The target is a LysR-family regulatory helix-turn-helix protein from Paracidovorax cattleyae.

Target sequence, possibly one domain of the protein: MASMYLPHLAYLRAVIEHGSFAAAARVCGVSQPAVSHGMRMLQARFDAPLLVREGRRRVPTELALRVAAESRPLAEGIEALVPGGQGRHPAAPGCCAPA

Starting nanobody binder, numbered sequentially along the chain: QVQLQESGGGLVQAGGSLRLSCAVSGIDVSTNMMYWYRQAPGKQRELVAIINRVGQPYYADSAKGRFTISRDNTKNTVYLQMDNLKPEDTAVYYCNAVTSISEYWGQGTQVTVSS

Co-folded model of the target and the binder:
Amino acid sequence: MASMYLPHLAYLRAVIEHGSFAAAARVCGVSQPAVSHGMRMLQARFDAPLLVREGRRRVPTELALRVAAESRPLAEGIEALVPGGQGRHPAAPGCCAPA
Amino acid sequence: QVQLQESGGGLVQAGGSLRLSCAVSGIDVSTNMMYWYRQAPGKQRELVAIINRVGQPYYADSAKGRFTISRDNTKNTVYLQMDNLKPEDTAVYYCNAVTSISEYWGQGTQVTVSS
């Protein structure tokens, strides 16, 4: 069973990097509801908001920015252990590619 | 080769302003995540601001309302405008770029805010 945590972290990174749930969904190859669900699951896991509304925009909290930044070397480190995976980054399209 | 070079630091009185620049070569600032971090003596390096791949800025709580990150794609340069500076903003400020392959750091520029 794949960990639900890693895909949700990738969705968060994509939302921050590309500026919207729609763009993140396209980059990650998933639906917008999947991105939205992932954000809710992460928020529940951290027991703190990751996105807040400022005016008409959703803006990442400082926690979200830190989580996104710190999750990247962890994800890269795990990928380096996958057989054959090291030589193909950033070959796969989508949000799992490095920033 | 990728190089990041910060400039614009210096000594300024509390309440004053500075604009930091990060001149970048070897990668495009227009398509990569660009960050400003700072590190005060004896403290861990902390995030100040991000400008993302589509040009949207985000800020740490300590910077909101006072600092503005921006970029000039024709000069391949990222800026940090710092207004209403406080002594607690005293730190070495670092530019950081994260690409699909690696991350890169500048050597930093000292900002000193006197009371």
């Amino acid at each position: 069973m794949a960990s639900m945590y890693l895909p949700h972290l990738a969705y968060l990174r994509a939302v921050i990097e590309h500026g919207s749930f729609a763009a993140a969904a396209r980059v990650c190859g998933v639906s917008q509801p999947a991105v939205s669900h992932g954000m809710r699951m992460l928020q529940a896991r951290f027991d703190a908001p990751l996105l807040v509304r400022e005016g008409r925009r959703r803006v990442p909290t400082e926690l979200a920015l830190r989580v996104a930044a710190e999750s990247r070397p962890l994800a890269e480190g795990i990928e380096a252990l996958v057989p054959g995976g090291q030589g193909r980054h950033p070959a796969a399209p989508g949000c799992c590619a490095p920033a | 080769q990728v190089q990041l070079q910060e400039s614009g630091g210096g000594l300024v009185q509390a309440g004053g302003s500075l604009r930091l620049s990060c001149a970048v070569s070897g990668i495009d600032v227009s398509t990569n995540m660009m960050y400003w971090y700072r590190q005060a003596p004896g403290k861990q390096r902390e995030l100040v601001a991000i400008i993302n791949r589509v040009g949207q800025p985000y800020y740490a709580d300590s910077a909101k309302g006072r600092f503005t990150i921006s970029r000039d794609n024709t000069k391949n340069t990222v800026y940090l405008q710092m207004d209403n500076l406080k002594p607690e903003d005293t730190a070495v400020y670092y530019c950081n770029a994260v690409t699909s392959i690696s991350e890169y750091w500048g050597q930093g520029t000292q900002v000193t805010v006197s009371s």

Every structure and every verdict on binding here comes from prediction, not measurement.

## Variant 1: N52→S

Q: Binder N52, in CDR2, hydrogen-bonds to the backbone of target I16 and rests against target E17. What does N52→S do?

A: Computed binding goes down sharply, and the nanobody can no longer be placed reliably on the target. Serine can also form hydrogen bonds, but it is probably too short to reach the same backbone partner. The starting design remains the parent, the design on which the next change is made.

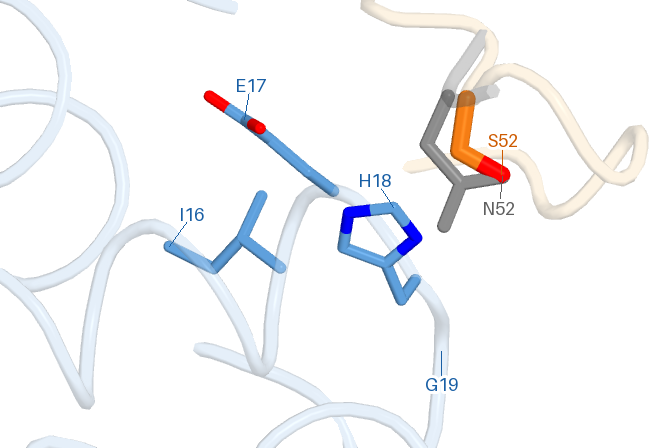
N52→S laid onto the parent's pose near target I16, E17, H18 and G19, with the old side chain gray, the new one orange and target residues blue. Each close-up shows one of several predicted models, with close polar atoms joined by dashes; the text counts only contacts that most of the models share.

## Variant 2: R53→L and T99→V

Q: Binder R53 lies against target E17, and their backbones share a hydrogen bond. Binder T99, in CDR3, only grazes target A99. How do R53→L and T99→V fare together?

A: The variant ranks better and becomes the parent. L53 keeps both interactions with target E17, while binder V99 has no lasting contact. Elsewhere, binder I101 settles against target E76, and binder Q56 eases away from target G19. Leucine may supply the useful packing with a less flexible side chain, but the gain cannot be assigned to either change alone.

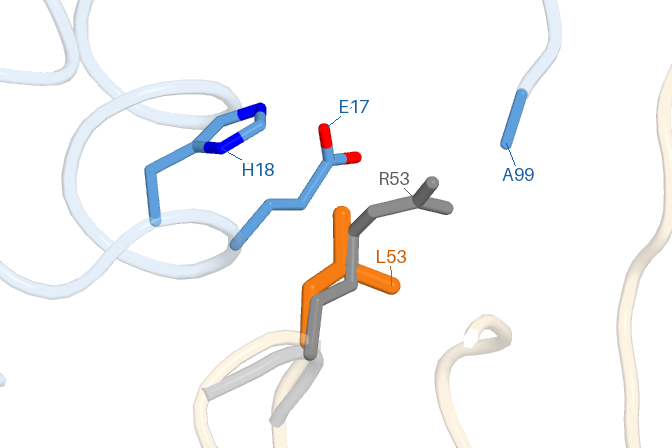
R53→L, shown with target E17, H18 and A99.

## Variant 3: M33→A and P57→S

Q: In CDR1, binder M33 sits against target E17, whereas binder P57 has no consistent partner on the target. What follows from M33→A with P57→S?

A: The pair is predicted to impair binding. A33 still touches target E17, but the nanobody shifts. Binder Y35 gains a hydrogen bond to target E17, and binder D61 and V98 gain packing on target E62 and R72. In exchange, binder I50 and A60 come off target L65 and E62, and binder K64 loses its salt bridge to target E54. Either the lost methionine bulk or a loop loosened by removing proline could be responsible.

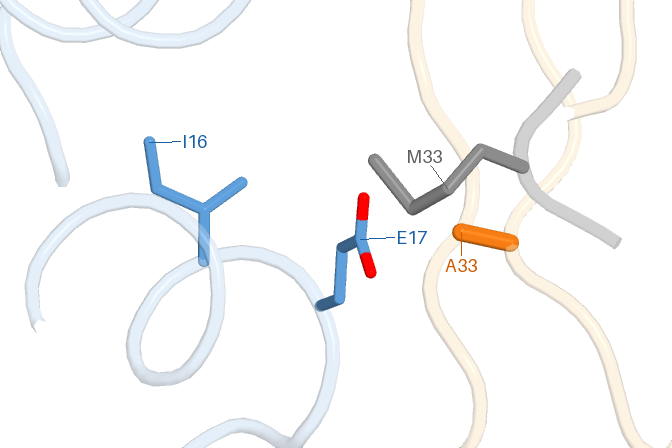
M33→A beside target I16 and E17.

## Variant 4: I50→T and N52→R

Q: Binder I50 makes a hydrophobic contact with target L65, and binder N52 bonds to the backbone of target I16 while touching E17. What happens with I50→T and N52→R?

A: This variant ranks far worse than the parent, and no dependable binding arrangement emerges. Arginine may be too large for the asparagine's place, and threonine offers target L65 less nonpolar surface. Their shares of the loss cannot be separated.

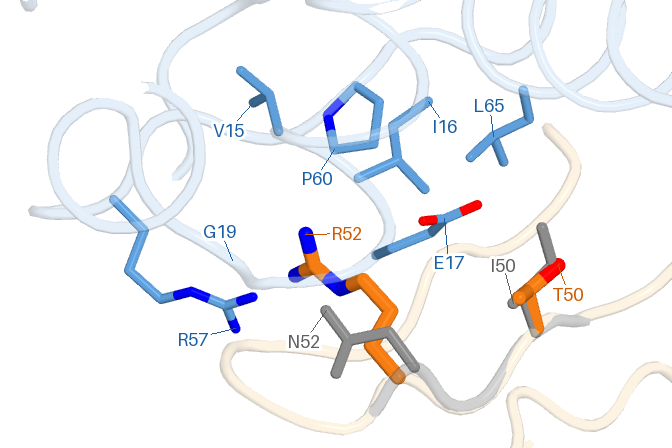
I50→T and N52→R laid onto the parent's pose, with target residues including I16, E17, P60 and L65.

## Variant 5: Q56→N

Q: Binder Q56 brushes target G19 and R57. Q56→N keeps the amide and removes one methylene group. Does that matter?

A: It does: computed binding goes down. N56 stays in faint contact with target G19 but no longer reaches target R57. Glutamine's extra length may be useful, although such light contacts offer only a weak explanation.

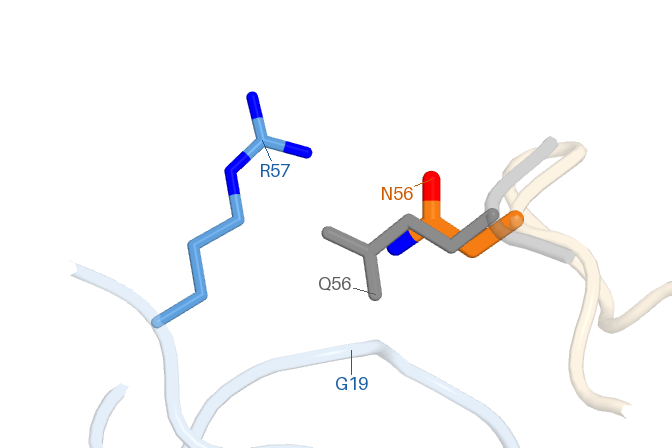
Q56→N with target G19 and R57.

## Variant 6: M33→P and Y59→N

Q: Binder M33 leans on target E17, and binder Y59 just reaches target L65. How does a variant with M33→P and Y59→N rank?

A: It ranks far worse. Both new residues keep those contacts, binder L53 gains packing against target H18, and binder A60 loses its contact with target E62. These small differences hardly explain so large a drop. Proline might distort CDR1, or removing the tyrosine ring might unsettle CDR2.

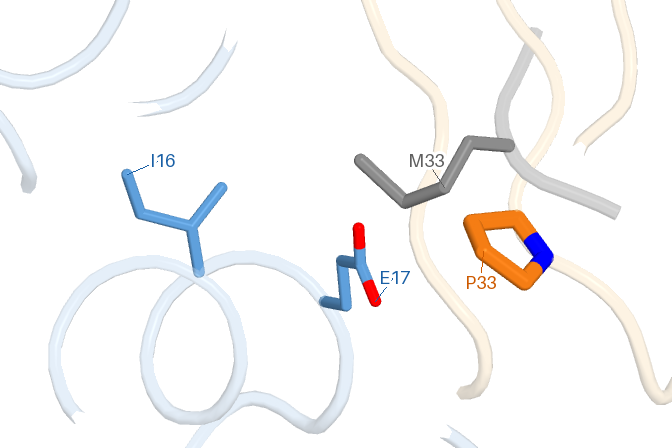
M33→P next to target I16 and E17.

## Variant 7: Y58→K and Y59→F

Q: Binder Y58 nestles against target I16, P60 and L65, while its neighbor Y59 only skims that leucine. What is the effect of Y58→K with Y59→F?

A: Computed binding falls steeply, leaving no trustworthy model of the complex. The likelier cause is Y58→K, which puts a flexible, charged side chain where a broad ring covers a nonpolar patch. Y59→F removes only a hydroxyl, but a contribution from it cannot be excluded.

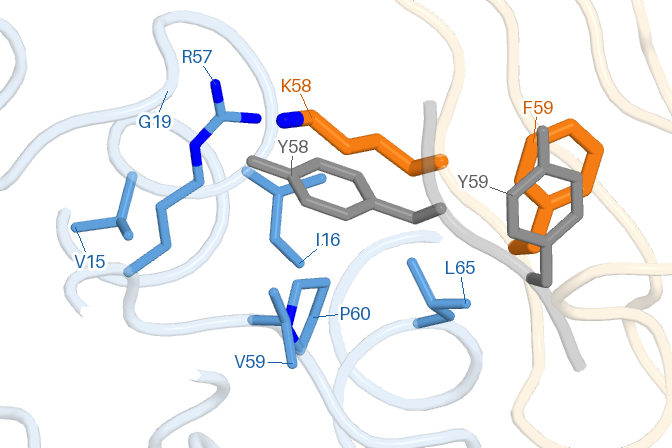
Y58→K and Y59→F, with target residues including I16, V59, P60 and L65.

## Variant 8: I101→R

Q: In CDR3, binder I101 rests on target E76, a helix residue. What does I101→R bring?

A: Computed binding goes up, and this variant becomes the parent, carrying R53→L and T99→V with it. R101 touches target E76 only lightly, while binder L53 gains packing against target H18 and binder D61 against target E62. A positive side chain plausibly suits the acidic neighborhood better than a hydrophobic one. No salt bridge appears, however, so the benefit may come from longer-range attraction or from the closer fit elsewhere.

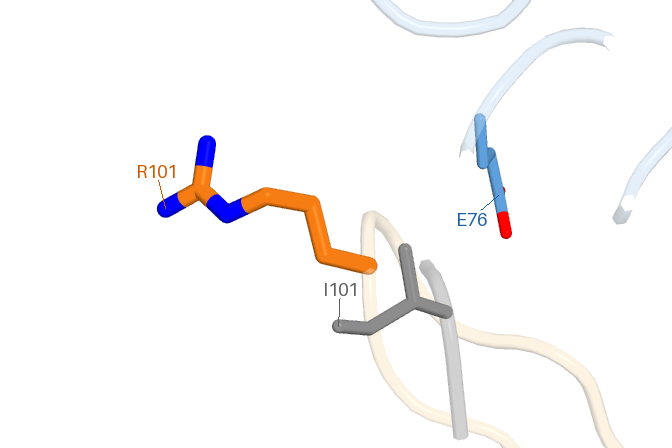
I101→R beside target E76.

## Variant 9: L53→E

Q: Binder L53 now lies against target E17 and H18 and keeps its backbone hydrogen bond to E17. What comes of L53→E?

A: The change is predicted to impair binding severely. The backbone bond survives, but E53 loses the packing and puts a negative charge close to target E17. Repulsion between the glutamates, together with the lost packing, probably outweighs the closer contact that binder R101 gains with target E76.

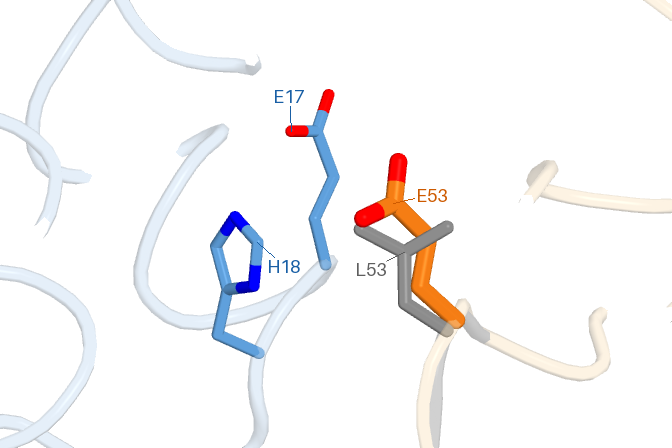
L53→E with target E17 and H18.

## Variant 10: M33→L

Q: Binder M33 contacts target E17. How does M33→L, an exchange between hydrophobic residues of similar size, compare with the parent?

A: It ranks worse. L33 still meets target E17, but binder L53 and D61 lose their packing against target H18 and E62, respectively. Methionine's flexible, unbranched chain may fit in a way that branched leucine cannot, with effects that spread across the interface.

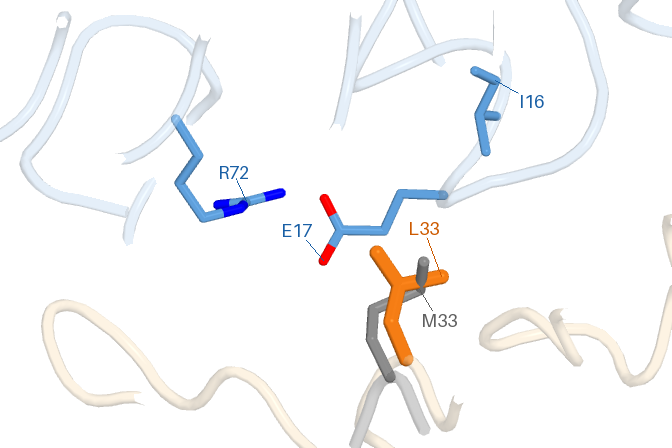
M33→L among target I16, E17 and R72.

## Variant 11: Y59→D

Q: Binder Y59 has only a glancing contact with target L65. What does Y59→D do?

A: Computed binding goes down. D59 still grazes target L65, but neighboring binder Y58 trades its contact with target I16 for one with target V59. This suggests that the tyrosine at binder position 59 acts indirectly, perhaps by supporting the shape of CDR2.

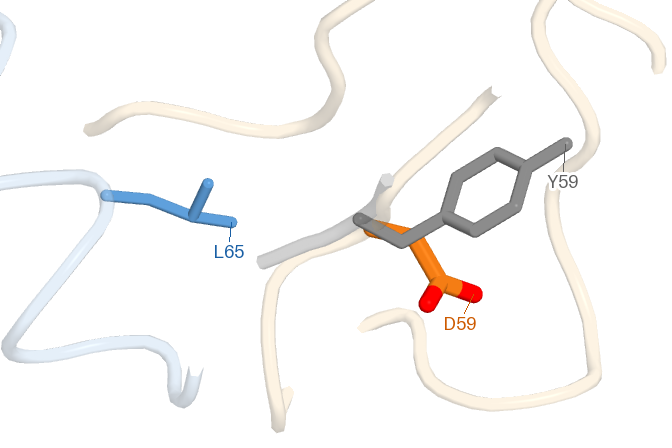
Y59→D near target L65.

## Variant 12: L53→E and Y59→L

Q: Binder L53 touches target E17 and H18 and bonds to the E17 backbone, while binder Y59 skims target L65. Where do L53→E and Y59→L leave the design?

A: The combination ranks far worse than the parent. E53 presses against target E17, like charge beside like charge, and the backbone bond is gone. L59 has no stable target contact. Binder R101 gains a backbone-mediated hydrogen bond with target E76, while binder D61 loses packing on target E62. Since L53→E alone causes a large drop, it could account for this one too.

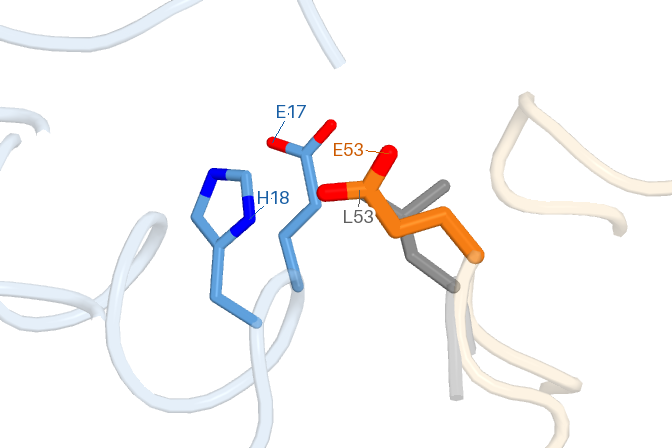
L53→E in the double variant, beside target E17 and H18.

## Variant 13: N52→D and Y58→G

Q: Binder N52 bonds to the backbone of target I16 and touches E17, and binder Y58 covers target I16, P60 and L65. What is predicted for N52→D with Y58→G?

A: Computed binding drops a long way, and the nanobody's position becomes uncertain. Aspartate has asparagine's shape but lacks its side-chain hydrogen-bond donor, and it would bring negative charge near target E17. Glycine removes the aromatic ring entirely. Either change might be enough to cause the loss.

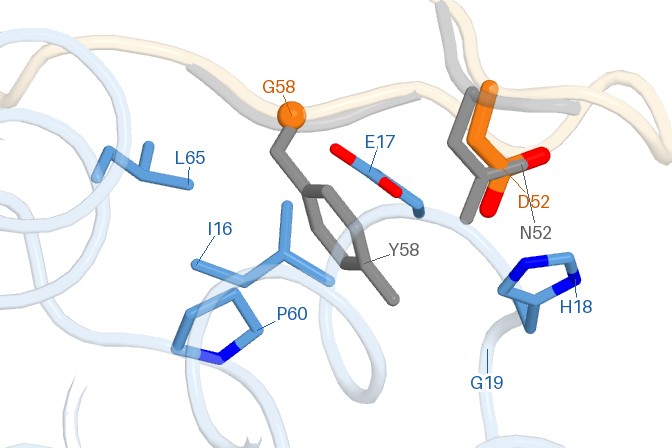
N52→D and Y58→G laid onto the parent's pose, with target residues including I16, E17, P60 and L65.

## Variant 14: Y59→L

Q: Binder Y59 sits just within reach of target L65. What happens when Y59→L is made alone?

A: It is predicted to impair binding. L59 keeps the same faint touch, so the target contacts do not explain the result. With both aspartate and leucine falling short here, the tyrosine may be serving the nanobody's own structure in a way that hydrophobicity alone cannot.

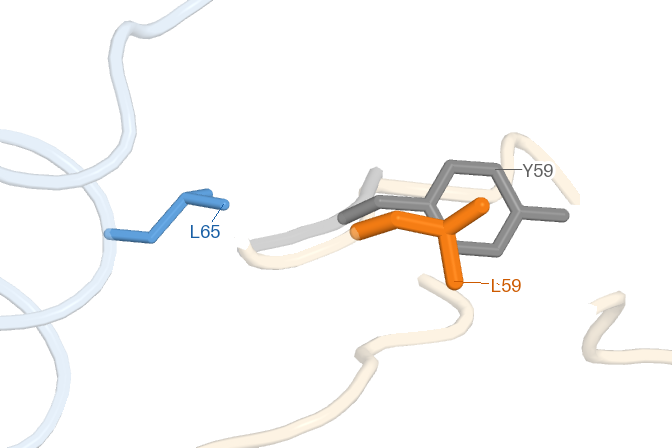
Y59→L near target L65.

## Variant 15: M33→A and Y59→L

Q: Binder M33 rests against target E17, and binder Y59 brushes target L65. How does M33→A combine with Y59→L?

A: Together they send computed binding far down. A33 still touches target E17, L59 grazes target E62 and L65, and binder Y35 again hydrogen-bonds to target E17. Binder I50, L53 and A60 lose their packing on target L65, H18 and E62, respectively. The drop exceeds that of Y59→L alone, suggesting that alanine adds a cost which the new hydrogen bond does not repay.

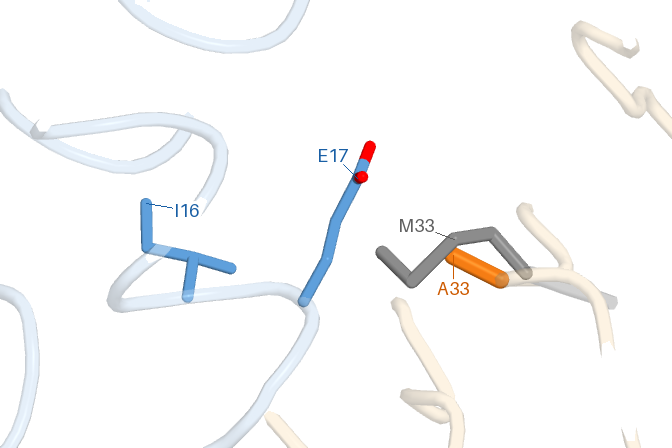
M33→A, shown with target I16 and E17.

## Variant 16: Q56→G

Q: Binder Q56 makes light contact with target G19 and R57. What results when Q56→G removes its side chain?

A: The variant ranks far worse, with no reliable placement on the target. That is more than such slight contacts would suggest. Glycine may make CDR2 too flexible to hold binder N52 and Y58 in position. Asparagine also ranks below glutamine here, so the full side chain seems to matter.

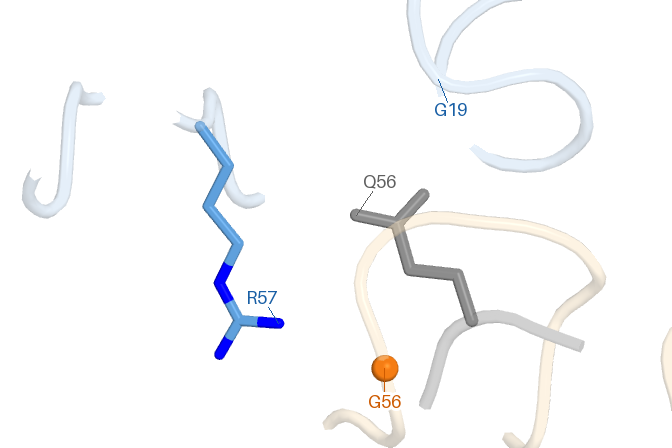
Q56→G laid onto the parent's pose near target G19 and R57.

## Variant 17: L53→Y

Q: Binder L53 packs against target E17 and H18, with a backbone hydrogen bond to the former. What is the effect of L53→Y?

A: Computed binding goes down. Y53 retains all of these interactions, so the contacts give no clear reason. Considering glutamate as well, the site may prefer a nonpolar side chain of moderate size to a charged or bulky one.

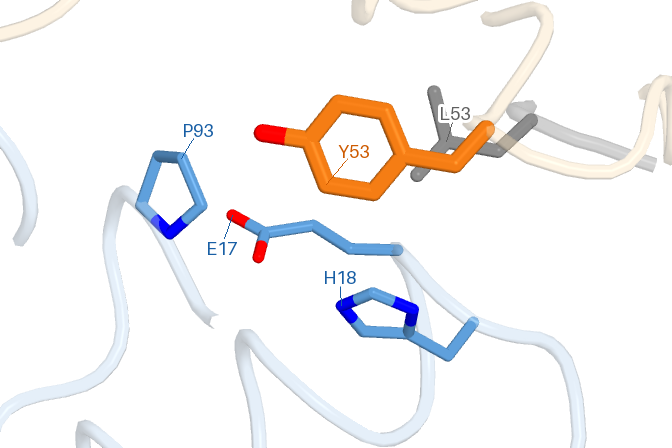
L53→Y with target E17, H18 and P93.

## Variant 18: S100→Q

Q: Binder S100, in CDR3, lightly touches target R72 and E76. How does S100→Q fare?

A: Computed binding is essentially unchanged, and the parent is kept. Q100 reaches target A99, and binder R101 packs more closely on target E76. Target A99 ends the sequence shown and may be mobile, which could be why touching it brings no clear gain.

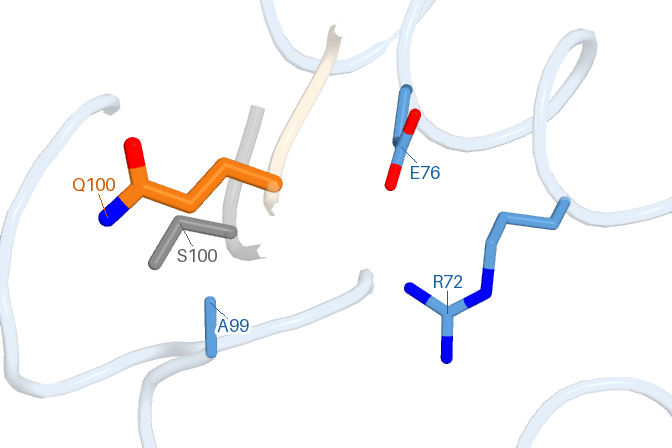
S100→Q with target R72, E76 and A99.

## Variant 19: N52→D and V54→L

Q: Binder N52 hydrogen-bonds to the backbone of target I16 and lies against E17, while binder V54 skims target E17, H18 and G19. What do N52→D and V54→L do together?

A: They are predicted to impair binding greatly, and no convincing complex forms in the model. As in variant 13, aspartate would remove a hydrogen-bond donor and add negative charge beside target E17. Every variant that replaces binder N52 ranks far worse, making it the likelier cause, though crowding by the larger L54 remains possible.

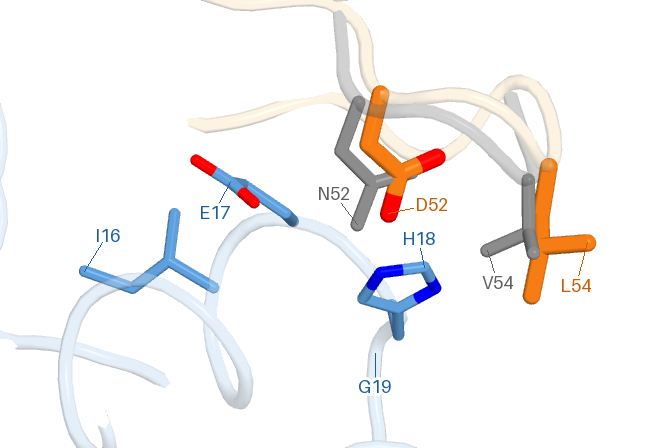
N52→D and V54→L laid onto the parent's pose near target I16, E17, H18 and G19.

## The resulting design

The best design overall is variant 8: QVQLQESGGGLVQAGGSLRLSCAVSGIDVSTNMMYWYRQAPGKQRELVAIINLVGQPYYADSAKGRFTISRDNTKNTVYLQMDNLKPEDTAVYYCNAVVSRSEYWGQGTQVTVSS

It carries R53→L, T99→V and I101→R, ranks far better than the starting nanobody, and has a confidently predicted interface.

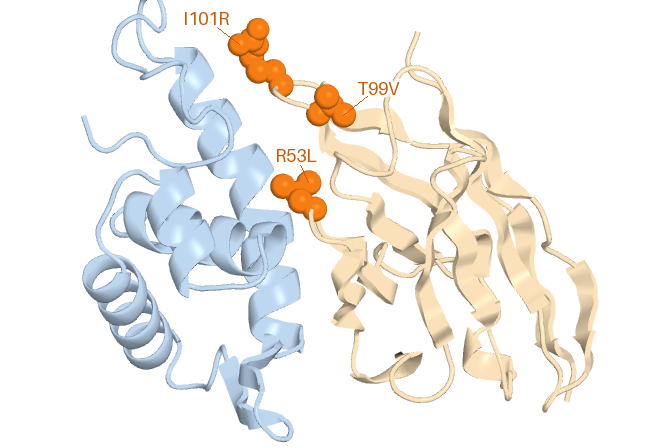
The whole final complex, with the target pale blue, the binder pale orange and the side chains that differ from the start shown as orange spheres.

## What this target wants from a binder

The predictions favor an interface built around CDR2. At binder position 52 they favor asparagine, whose neutral amide reaches the backbone of target I16. At binder position 53, leucine does best among the residues tried, lying against target E17 and H18 while its backbone bonds to E17. Binder Y58 spreads an aromatic ring over target I16, P60 and L65, although the evidence for keeping it comes only from paired changes.

Around this core, binder L47 and I50 give target L65 hydrophobic partners, binder A60 and D61 meet target E62, binder K64 forms a salt bridge with target E54, and binder V98 rests on target R72. The predictions also favor keeping the binder's flexible M33, long polar Q56 and aromatic Y59, even though the last two hardly touch the target. In CDR3, they prefer arginine to isoleucine at position 101, near target E76, and tolerate serine or glutamine at position 100.

For computed binding, the things to avoid are negative charge beside target E17, a bulky ring at binder position 53, and shortened side chains at binder positions 52 and 56, and probably at 33 and 58 as well.